Researcher: The target is endoribonuclease YbeY from an unclassified Nitrospira: MGPVTLMPVHVQSHVRRFTFDRARLERSAWAILAAVGEPTAELNILFVGDQRMRSLNRRYRGKDRTTDVLAFALREAPHSFSGILGDVVIAVPMAVRQAKEGQRSLDEELTVLLVHGMLHLCGYDHERSEKEARRMHRRERMILRSLSRLPNRVN

The starting design is a 65-residue minibinder: DEKRREKIKFKLEILEFIEKYLRHIKKEIAKNKGNPELRKELRQYEKNVKQMIKQFKKEIKKLLE

Folding the sequences together gives this model.
Amino acid sequence: MGPVTLMPVHVQSHVRRFTFDRARLERSAWAILAAVGEPTAELNILFVGDQRMRSLNRRYRGKDRTTDVLAFALREAPHSFSGILGDVVIAVPMAVRQAKEGQRSLDEELTVLLVHGMLHLCGYDHERSEKEARRMHRRERMILRSLSRLPNRVN
Amino acid sequence: DEKRREKIKFKLEILEFIEKYLRHIKKEIAKNKGNPELRKELRQYEKNVKQMIKQFKKEIKKLLE
Repeated sequence: MGPVTLMPVHVQSHVRRFTFDRARLERSAWAILAAVGEPTAELNILFVGDQRMRSLNRRYRGKDRTTDVLAFALREAPHSFSGILGDVVIAVPMAVRQAKEGQRSLDEELTVLLVHGMLHLCGYDHERSEKEARRMHRRERMILRSLSRLPNRVN
Repeated sequence: DEKRREKIKFKLEILEFIEKYLRHIKKEIAKNKGNPELRKELRQYEKNVKQMIKQFKKEIKKLLE
């Protein structure tokens, strides 16, 4: 690698209707990268609306409906040296509905979706077998436990 | 010069959060002596977070040169 310093977490939002702590989610992504052993991997996070998510889900998963999170892995194997890990795309309106149904804040729900998407980028796949589903679920719970009770503000 | 200052400010903000995360992990390890599975996982996170902190400090130092 050359001398260029990279900023490995990139966040874009195409959603303006909903208020959420985008900066905290970005910081959480850095913590998750550390927790999963990928401290230098690049990550893109995109927040979208339902129409954009439906379009992506149709194009890449063959399902003509919105969903809460999609992960697009750019690596063949986890933990490869340097480079981009992939993209996590989160449908904010879906997250709002799920947060309300589960009586959680939007920021809490977005964190859950972010962890889920990032573990997919790291090669976890809950659909491959029951064993892999349990492994992914365990890792999700441990990461979320490690992130719980962090202060919402720096004082 | 302005772009460099913005990079330093951004990295310091992330570093501050990650250092807080490290302190939280250490506290959780101490609190959960009766849960060896959780402690083992958190010790791995602690190791990885310390490594990230080192990297951020190194990059900030380089930008200050």

How does it sit?

Modeller: All structures and outcomes here come from computational prediction, with nothing measured in a lab. The binder lays two helices across two target helices. On its first, I14, F17, I18 and Y21 cover a patch including target R27, W30, A31, S146 and L150. On its second, Y45, V49, M52 and F56 run from target I143 past A34 to W30, while E37 and E41 pair with target arginines.

Researcher: What happens with E13Q, F17K, I18F and F56M?

Modeller: This candidate underperforms the start by a wide margin in silico. Binder F17 lay against target R27 and L150, I18 and F56 met target W30, and E13 only grazed target R27. No reliable placement emerges for the variant. Charge or crowding in a hydrophobic patch could be responsible, but the edits cannot be separated.

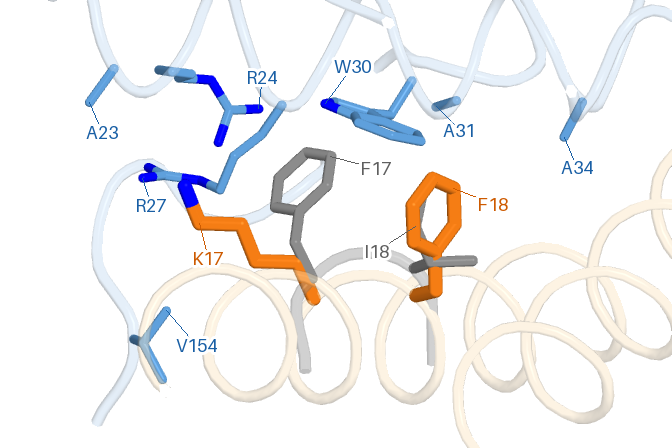
F17K and I18F overlaid on the earlier pose near target R27, W30 and A31, with old side chains gray, new ones orange and target residues blue. Each close-up shows one of several predicted models, with close polar atoms joined by dashes; the text follows the consensus of the predictions, so the two can differ.

Researcher: And K3A with K62A, near the binder's ends?

Modeller: The pair outperforms the start and becomes the running best. Neither position holds a steady target contact before or after, so the contacts do not explain the gain.

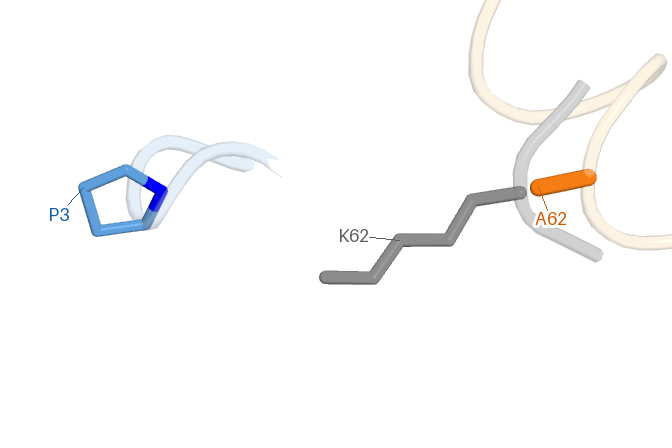
K62A with target P3.

Researcher: What about E41D, in the second helix?

Modeller: It underperforms the running best. Binder E41 formed a salt bridge with target R139 and leaned on M142, and the variant's placement is uncertain. Aspartate keeps the charge but is one carbon shorter, so reach may matter.

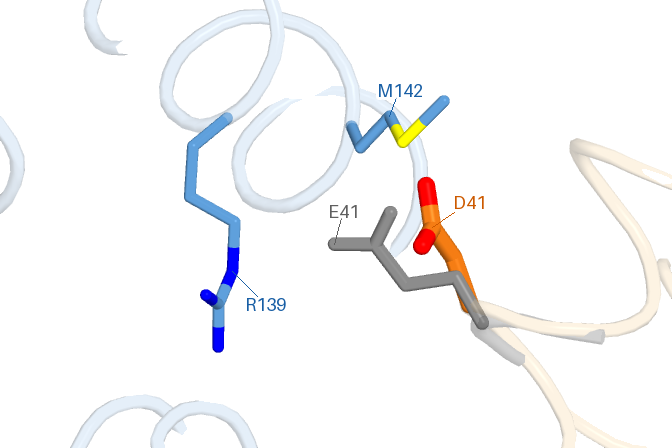
E41D overlaid on the earlier pose, with target R139 and M142.

Researcher: Y21H, E41L, K58Q and E59N together?

Modeller: They underperform badly, with no dependable pose. Binder Y21 nestled among target A31, S146, L147 and L150, E41 paired with target R139, and E59 met target T5 and L6. K58 had no steady partner. A more polar ring and a lost salt bridge are plausible costs.

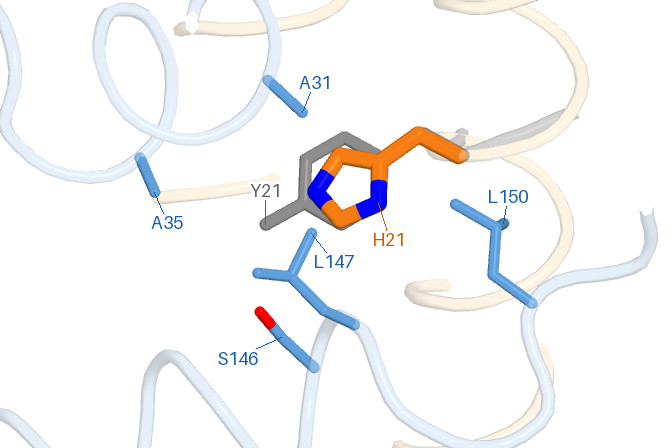
Y21H overlaid on the earlier pose, with target A31, S146, L147 and L150.

Researcher: How does E59A fare alone?

Modeller: It underperforms. Binder E59 rested on target T5 and L6 and hydrogen-bonded to the L6 backbone. Alanine keeps none of this, which probably loosens that end of the second helix from the target's N-terminal loop.

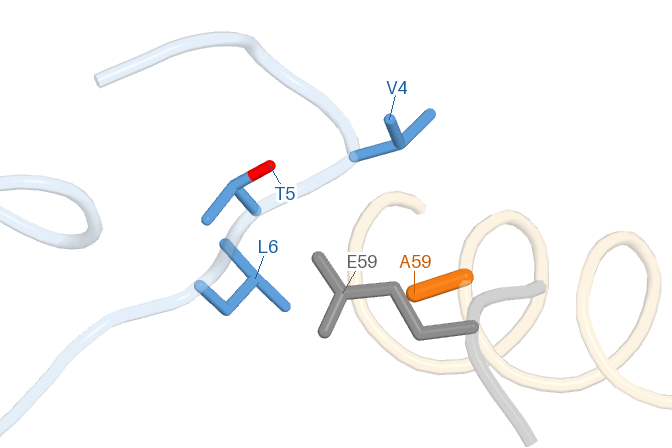
E59A with target V4, T5 and L6.

Researcher: And Q55L, one turn away?

Modeller: That comes out about level and is not kept. Binder Q55 hydrogen-bonded to the target V4 backbone and touched L6. Leucine lies against target M1 and V4 in a different pose, perhaps trading a polar contact for comparable nonpolar packing.

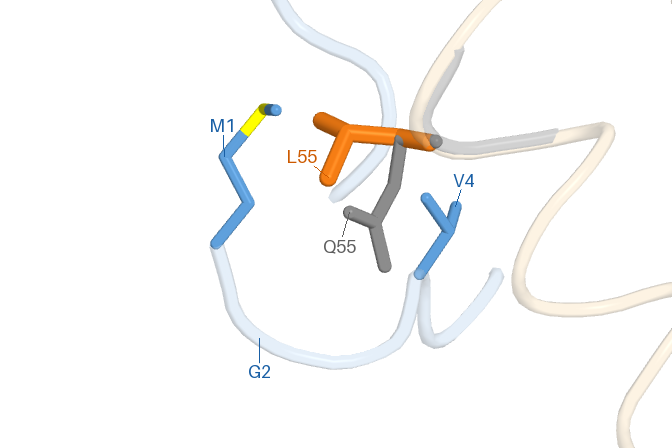
Q55L with target M1, G2 and V4, the old binder overlaid on the new pose.

Researcher: What does E41K do?

Modeller: It underperforms heavily. The acid that paired with target R139 becomes a base, and the binder cannot be placed reliably. Repulsion from target R138 and R139 is the likely reason, fitting a larger loss than with aspartate.

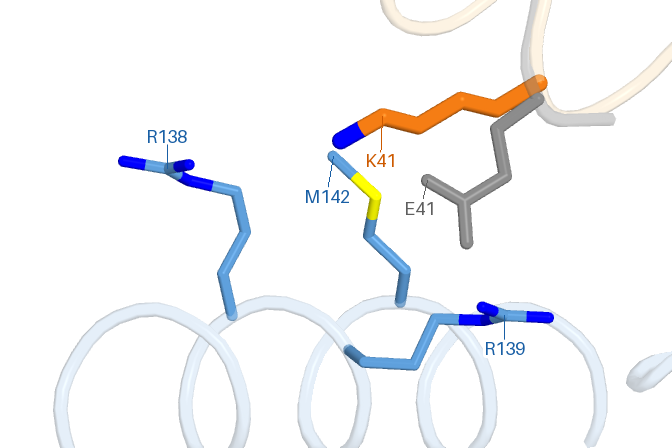
E41K overlaid on the earlier pose, with target R138, R139 and M142.

Researcher: What about E16K, K20Y, H24W and F56Y?

Modeller: This candidate also underperforms by a lot, and its pose is unresolved. Binder H24 hydrogen-bonded to the backbone of target S146 and S148, F56 met target L6 and W30, and E16 and K20 made little or no contact. Tryptophan may be too bulky at 24, though nothing isolates it.

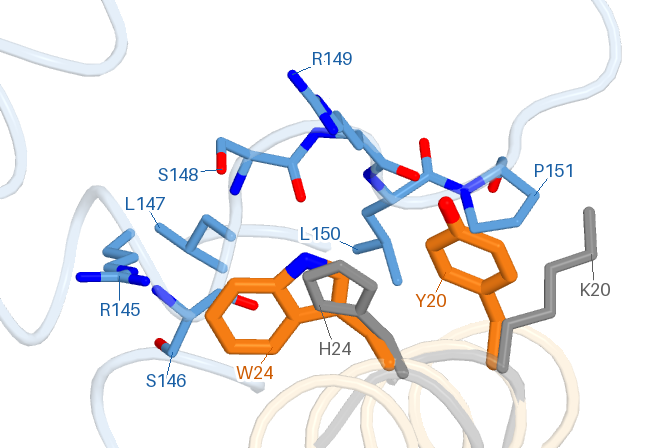
H24W and K20Y overlaid on the earlier pose, with target S146, S148 and L150.

Researcher: And Y45L?

Modeller: Leucine underperforms there. Binder Y45 spanned target A35, I143 and S146, touching both helices. The variant has no trustworthy pose, but a shorter, branched side chain may fit that space poorly.

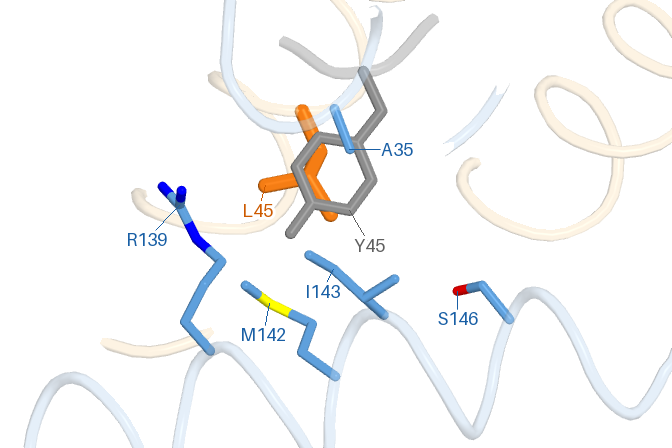
Y45L with target A35, M142, I143 and S146.

Researcher: How about F10Y, K20W, Y21K and M52V?

Modeller: Together they underperform severely, leaving the placement uncertain. Binder F10 touched target E26, and K20 brushed target L150 and R153. Y21 sat by target A31 and L147, and M52 by target W30, A34 and P39. Burying lysine at 21 or shortening 52 could hurt, but no single edit can be blamed.

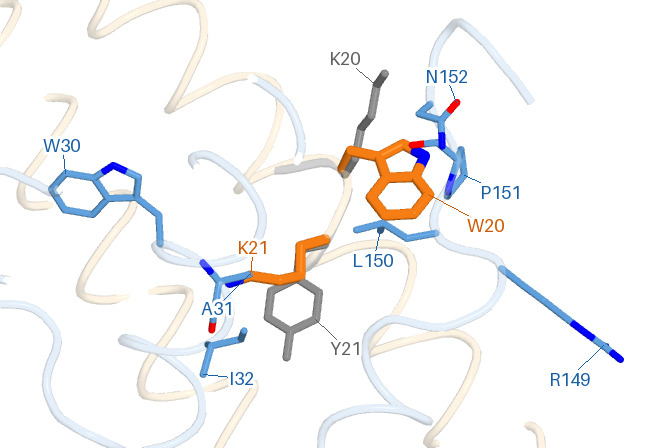
Y21K and K20W overlaid on the earlier pose, with target A31, L150 and P151.

Researcher: L38A with N48G, both in the second helix?

Modeller: The pair underperforms markedly and yields no convincing pose. Binder L38 lightly touched target M142 and R145, while N48 hydrogen-bonded to the target A34 backbone. Both edits trim side chains, and glycine may also destabilize the helix.

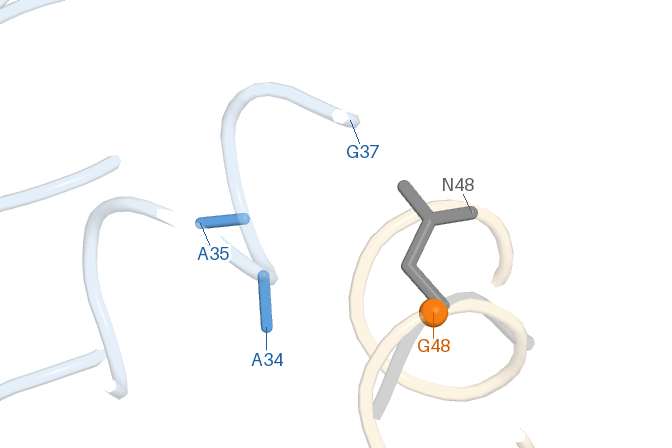
N48G overlaid on the earlier pose, with target A34, A35 and G37.

Researcher: What comes of E16W, in the first helix?

Modeller: It underperforms. Binder E16 has no steady target contact in the running best, and the variant's pose is uncertain, so the contacts offer no explanation.

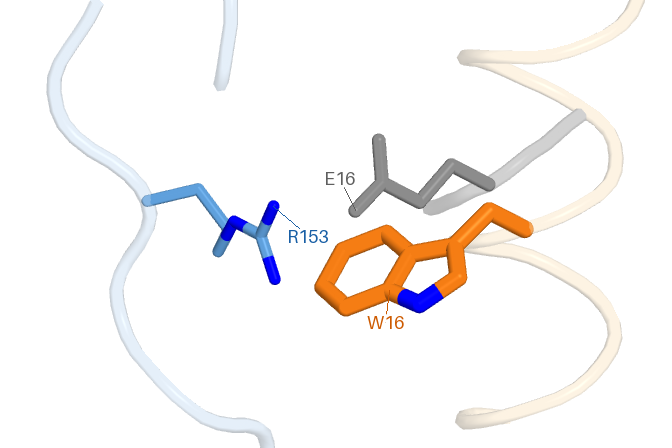
E16W with target R153.

Researcher: And N48G by itself?

Modeller: It underperforms, though less than when paired with L38A. The hydrogen bond to target A34 disappears and the binder shifts. Binder F10 gains target R27 and W30, and E13 pairs with target R27, but I18 loses target W30 and A31, and Y21 also loses target A31. The new contacts apparently do not make up for the central packing.

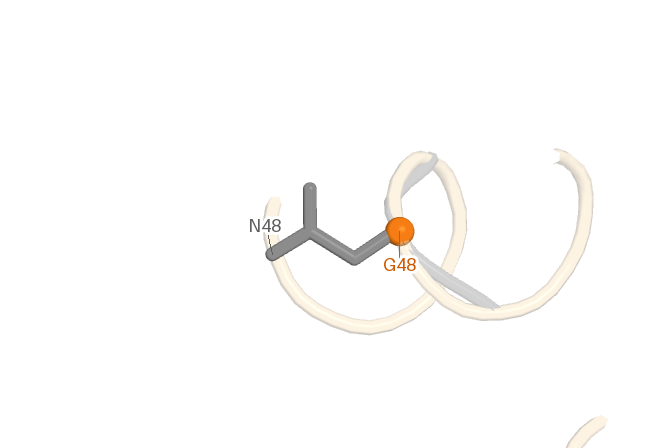
N48G with the old binder overlaid on the new pose and no target residue close enough to draw.

Researcher: What about I14V?

Modeller: This one underperforms too. Binder I14 lay against target R27 and W30, and with valine no reliable pose emerges. Losing even one carbon may leave the packing beside the tryptophan too loose.

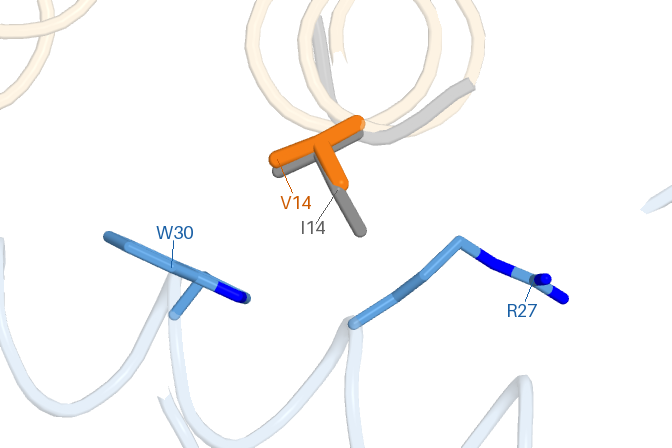
I14V overlaid on the earlier pose, with target R27 and W30.

Researcher: How do K11H, Y21F, H24N and Y45M fare?

Modeller: They outperform the running best by a wide margin, and all are carried forward. Binder F21 gives up tyrosine's hydrogen bond to target S146 but keeps its packing and adds target A35. N24 preserves the bonds to the target S146 and S148 backbone. M45 retains target A35 and I143 and exchanges S146 for M142, while position 11 still has no steady contact.

Elsewhere, binder F17 gains target R24 and L147, and K20 gains target P151, although E41 loses its bridge to target R139 and N48 loses target A34. A better-fitting nonpolar core may outweigh those losses, but the credit belongs to the set.

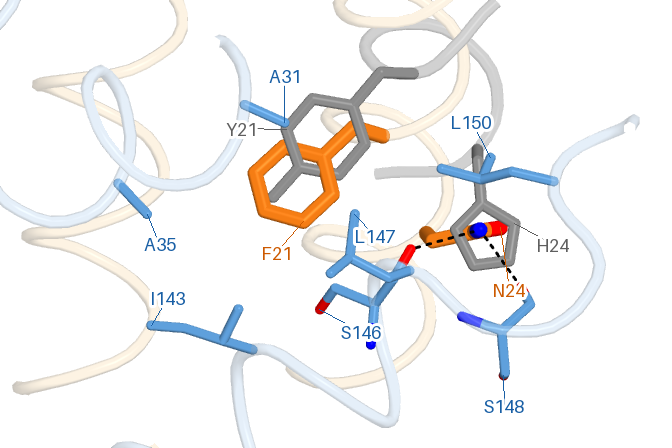
Y21F and H24N with target A31, A35, S146, L147 and S148.

Researcher: And E13D?

Modeller: It roughly ties with the running best and is not kept. Binder E13 only skimmed target R27 and V154, and aspartate still skims R27. Length seems to matter little at such a marginal contact.

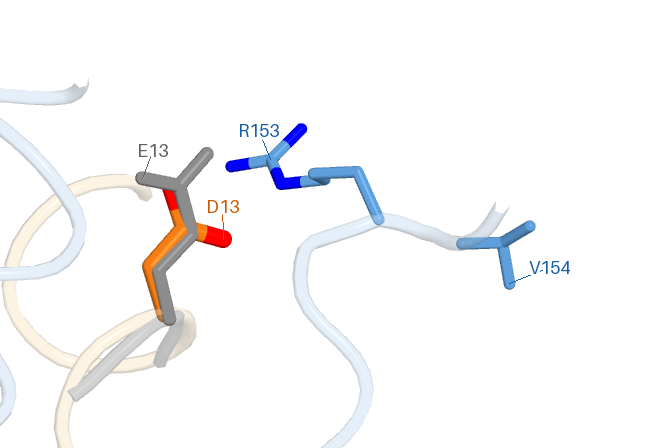
E13D with target R153 and V154.

Researcher: What does E28Q do, late in the first helix?

Modeller: It outperforms and becomes the running best. Binder E28 rested against target R145, whereas glutamine hydrogen-bonds to target S146 and the M142 backbone. An amide can donate a hydrogen bond to a backbone carbonyl, which a carboxylate cannot, and that probably helps. Binder K20 also gains target L150, while F17 loses target R24.

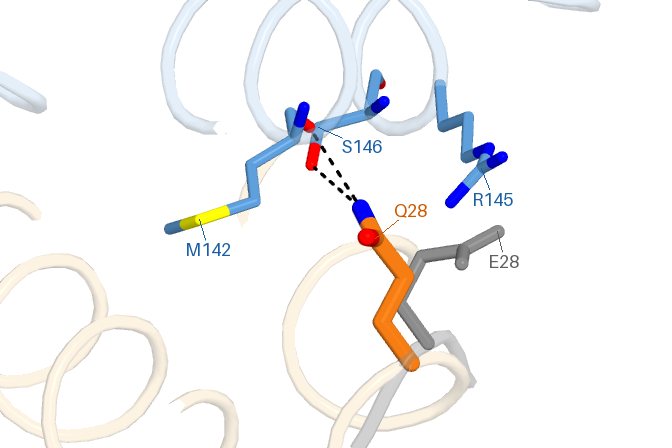
E28Q with target M142, R145 and S146.

Researcher: And I25T, a turn earlier?

Modeller: Threonine outperforms and is kept. Isoleucine hardly reached target S146, but binder T25 hydrogen-bonds to it through both backbone and side chain. A small polar residue seems to suit that serine. Binder F17 regains target R24, and F21 takes over target I143 from M45.

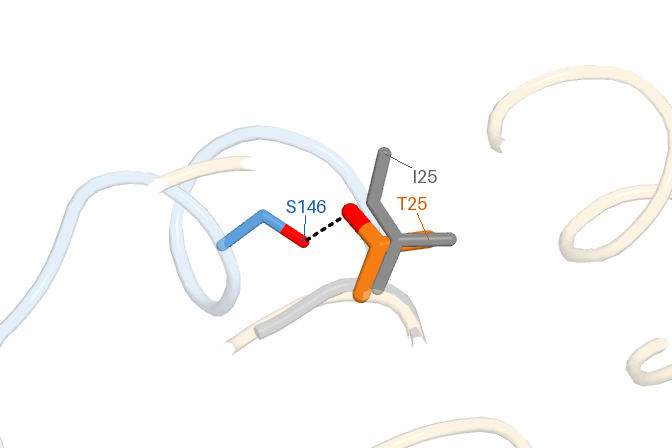
I25T with target S146.

Researcher: What about F10Y alone?

Modeller: It outperforms the running best and is carried forward. The ring still lies on target E26, and its new hydroxyl hydrogen-bonds to target E26 and W30, likely outweighing binder I14's lost contact with target R27. The same edit appeared in a group that fared far worse, so a group's result need not apply to each member.

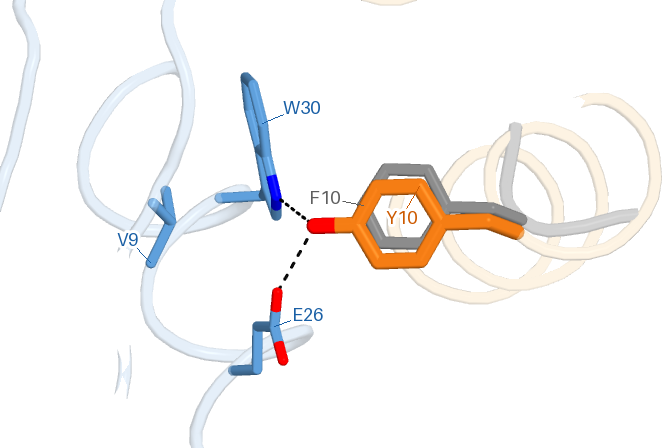
F10Y with target V9, E26 and W30.

Researcher: Which design is best overall?

Modeller: That candidate, which far outperforms the start in silico and has a confidently predicted interface. It carries K3A, F10Y, K11H, Y21F, H24N, I25T, E28Q, Y45M and K62A: DEARREKIKYHLEILEFIEKFLRNTKKQIAKNKGNPELRKELRQMEKNVKQMIKQFKKEIKALLE

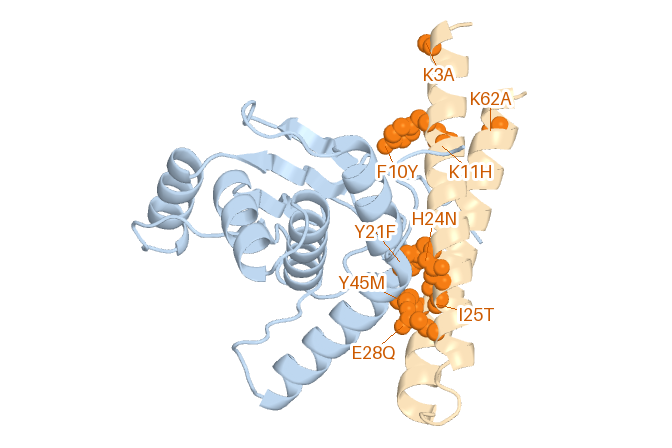
The final complex, with the target pale blue, the binder pale orange and side chains that differ from the start as orange spheres.

Researcher: What does this target want from a binder?

Modeller: The predictions favor a hydrophobic core over target W30, A31, A34, A35, I143 and L147. The binder supplies it with phenylalanines at 17 and 21, isoleucines at 14 and 18, methionines at 45 and 52, and V49 and F56, though several of these were never varied alone.

Around the core, they favor neutral hydrogen-bonding side chains: binder N24, T25 and Q28 for target S146 and the nearby backbone, Y10 for target E26 and W30, and N48 for the backbone around target A35. Glutamate is favored at binder 41, facing the target's arginines, and at 59, beside target L6.

They disfavor a positive charge or shorter acid at binder 41, valine at 14, tryptophan at 16, leucine at 45, glycine at 48 and alanine at 59. Lysine at 17 or 21 and bulky rings at 20 or 24 also look unfavorable, but that evidence comes only from combined edits.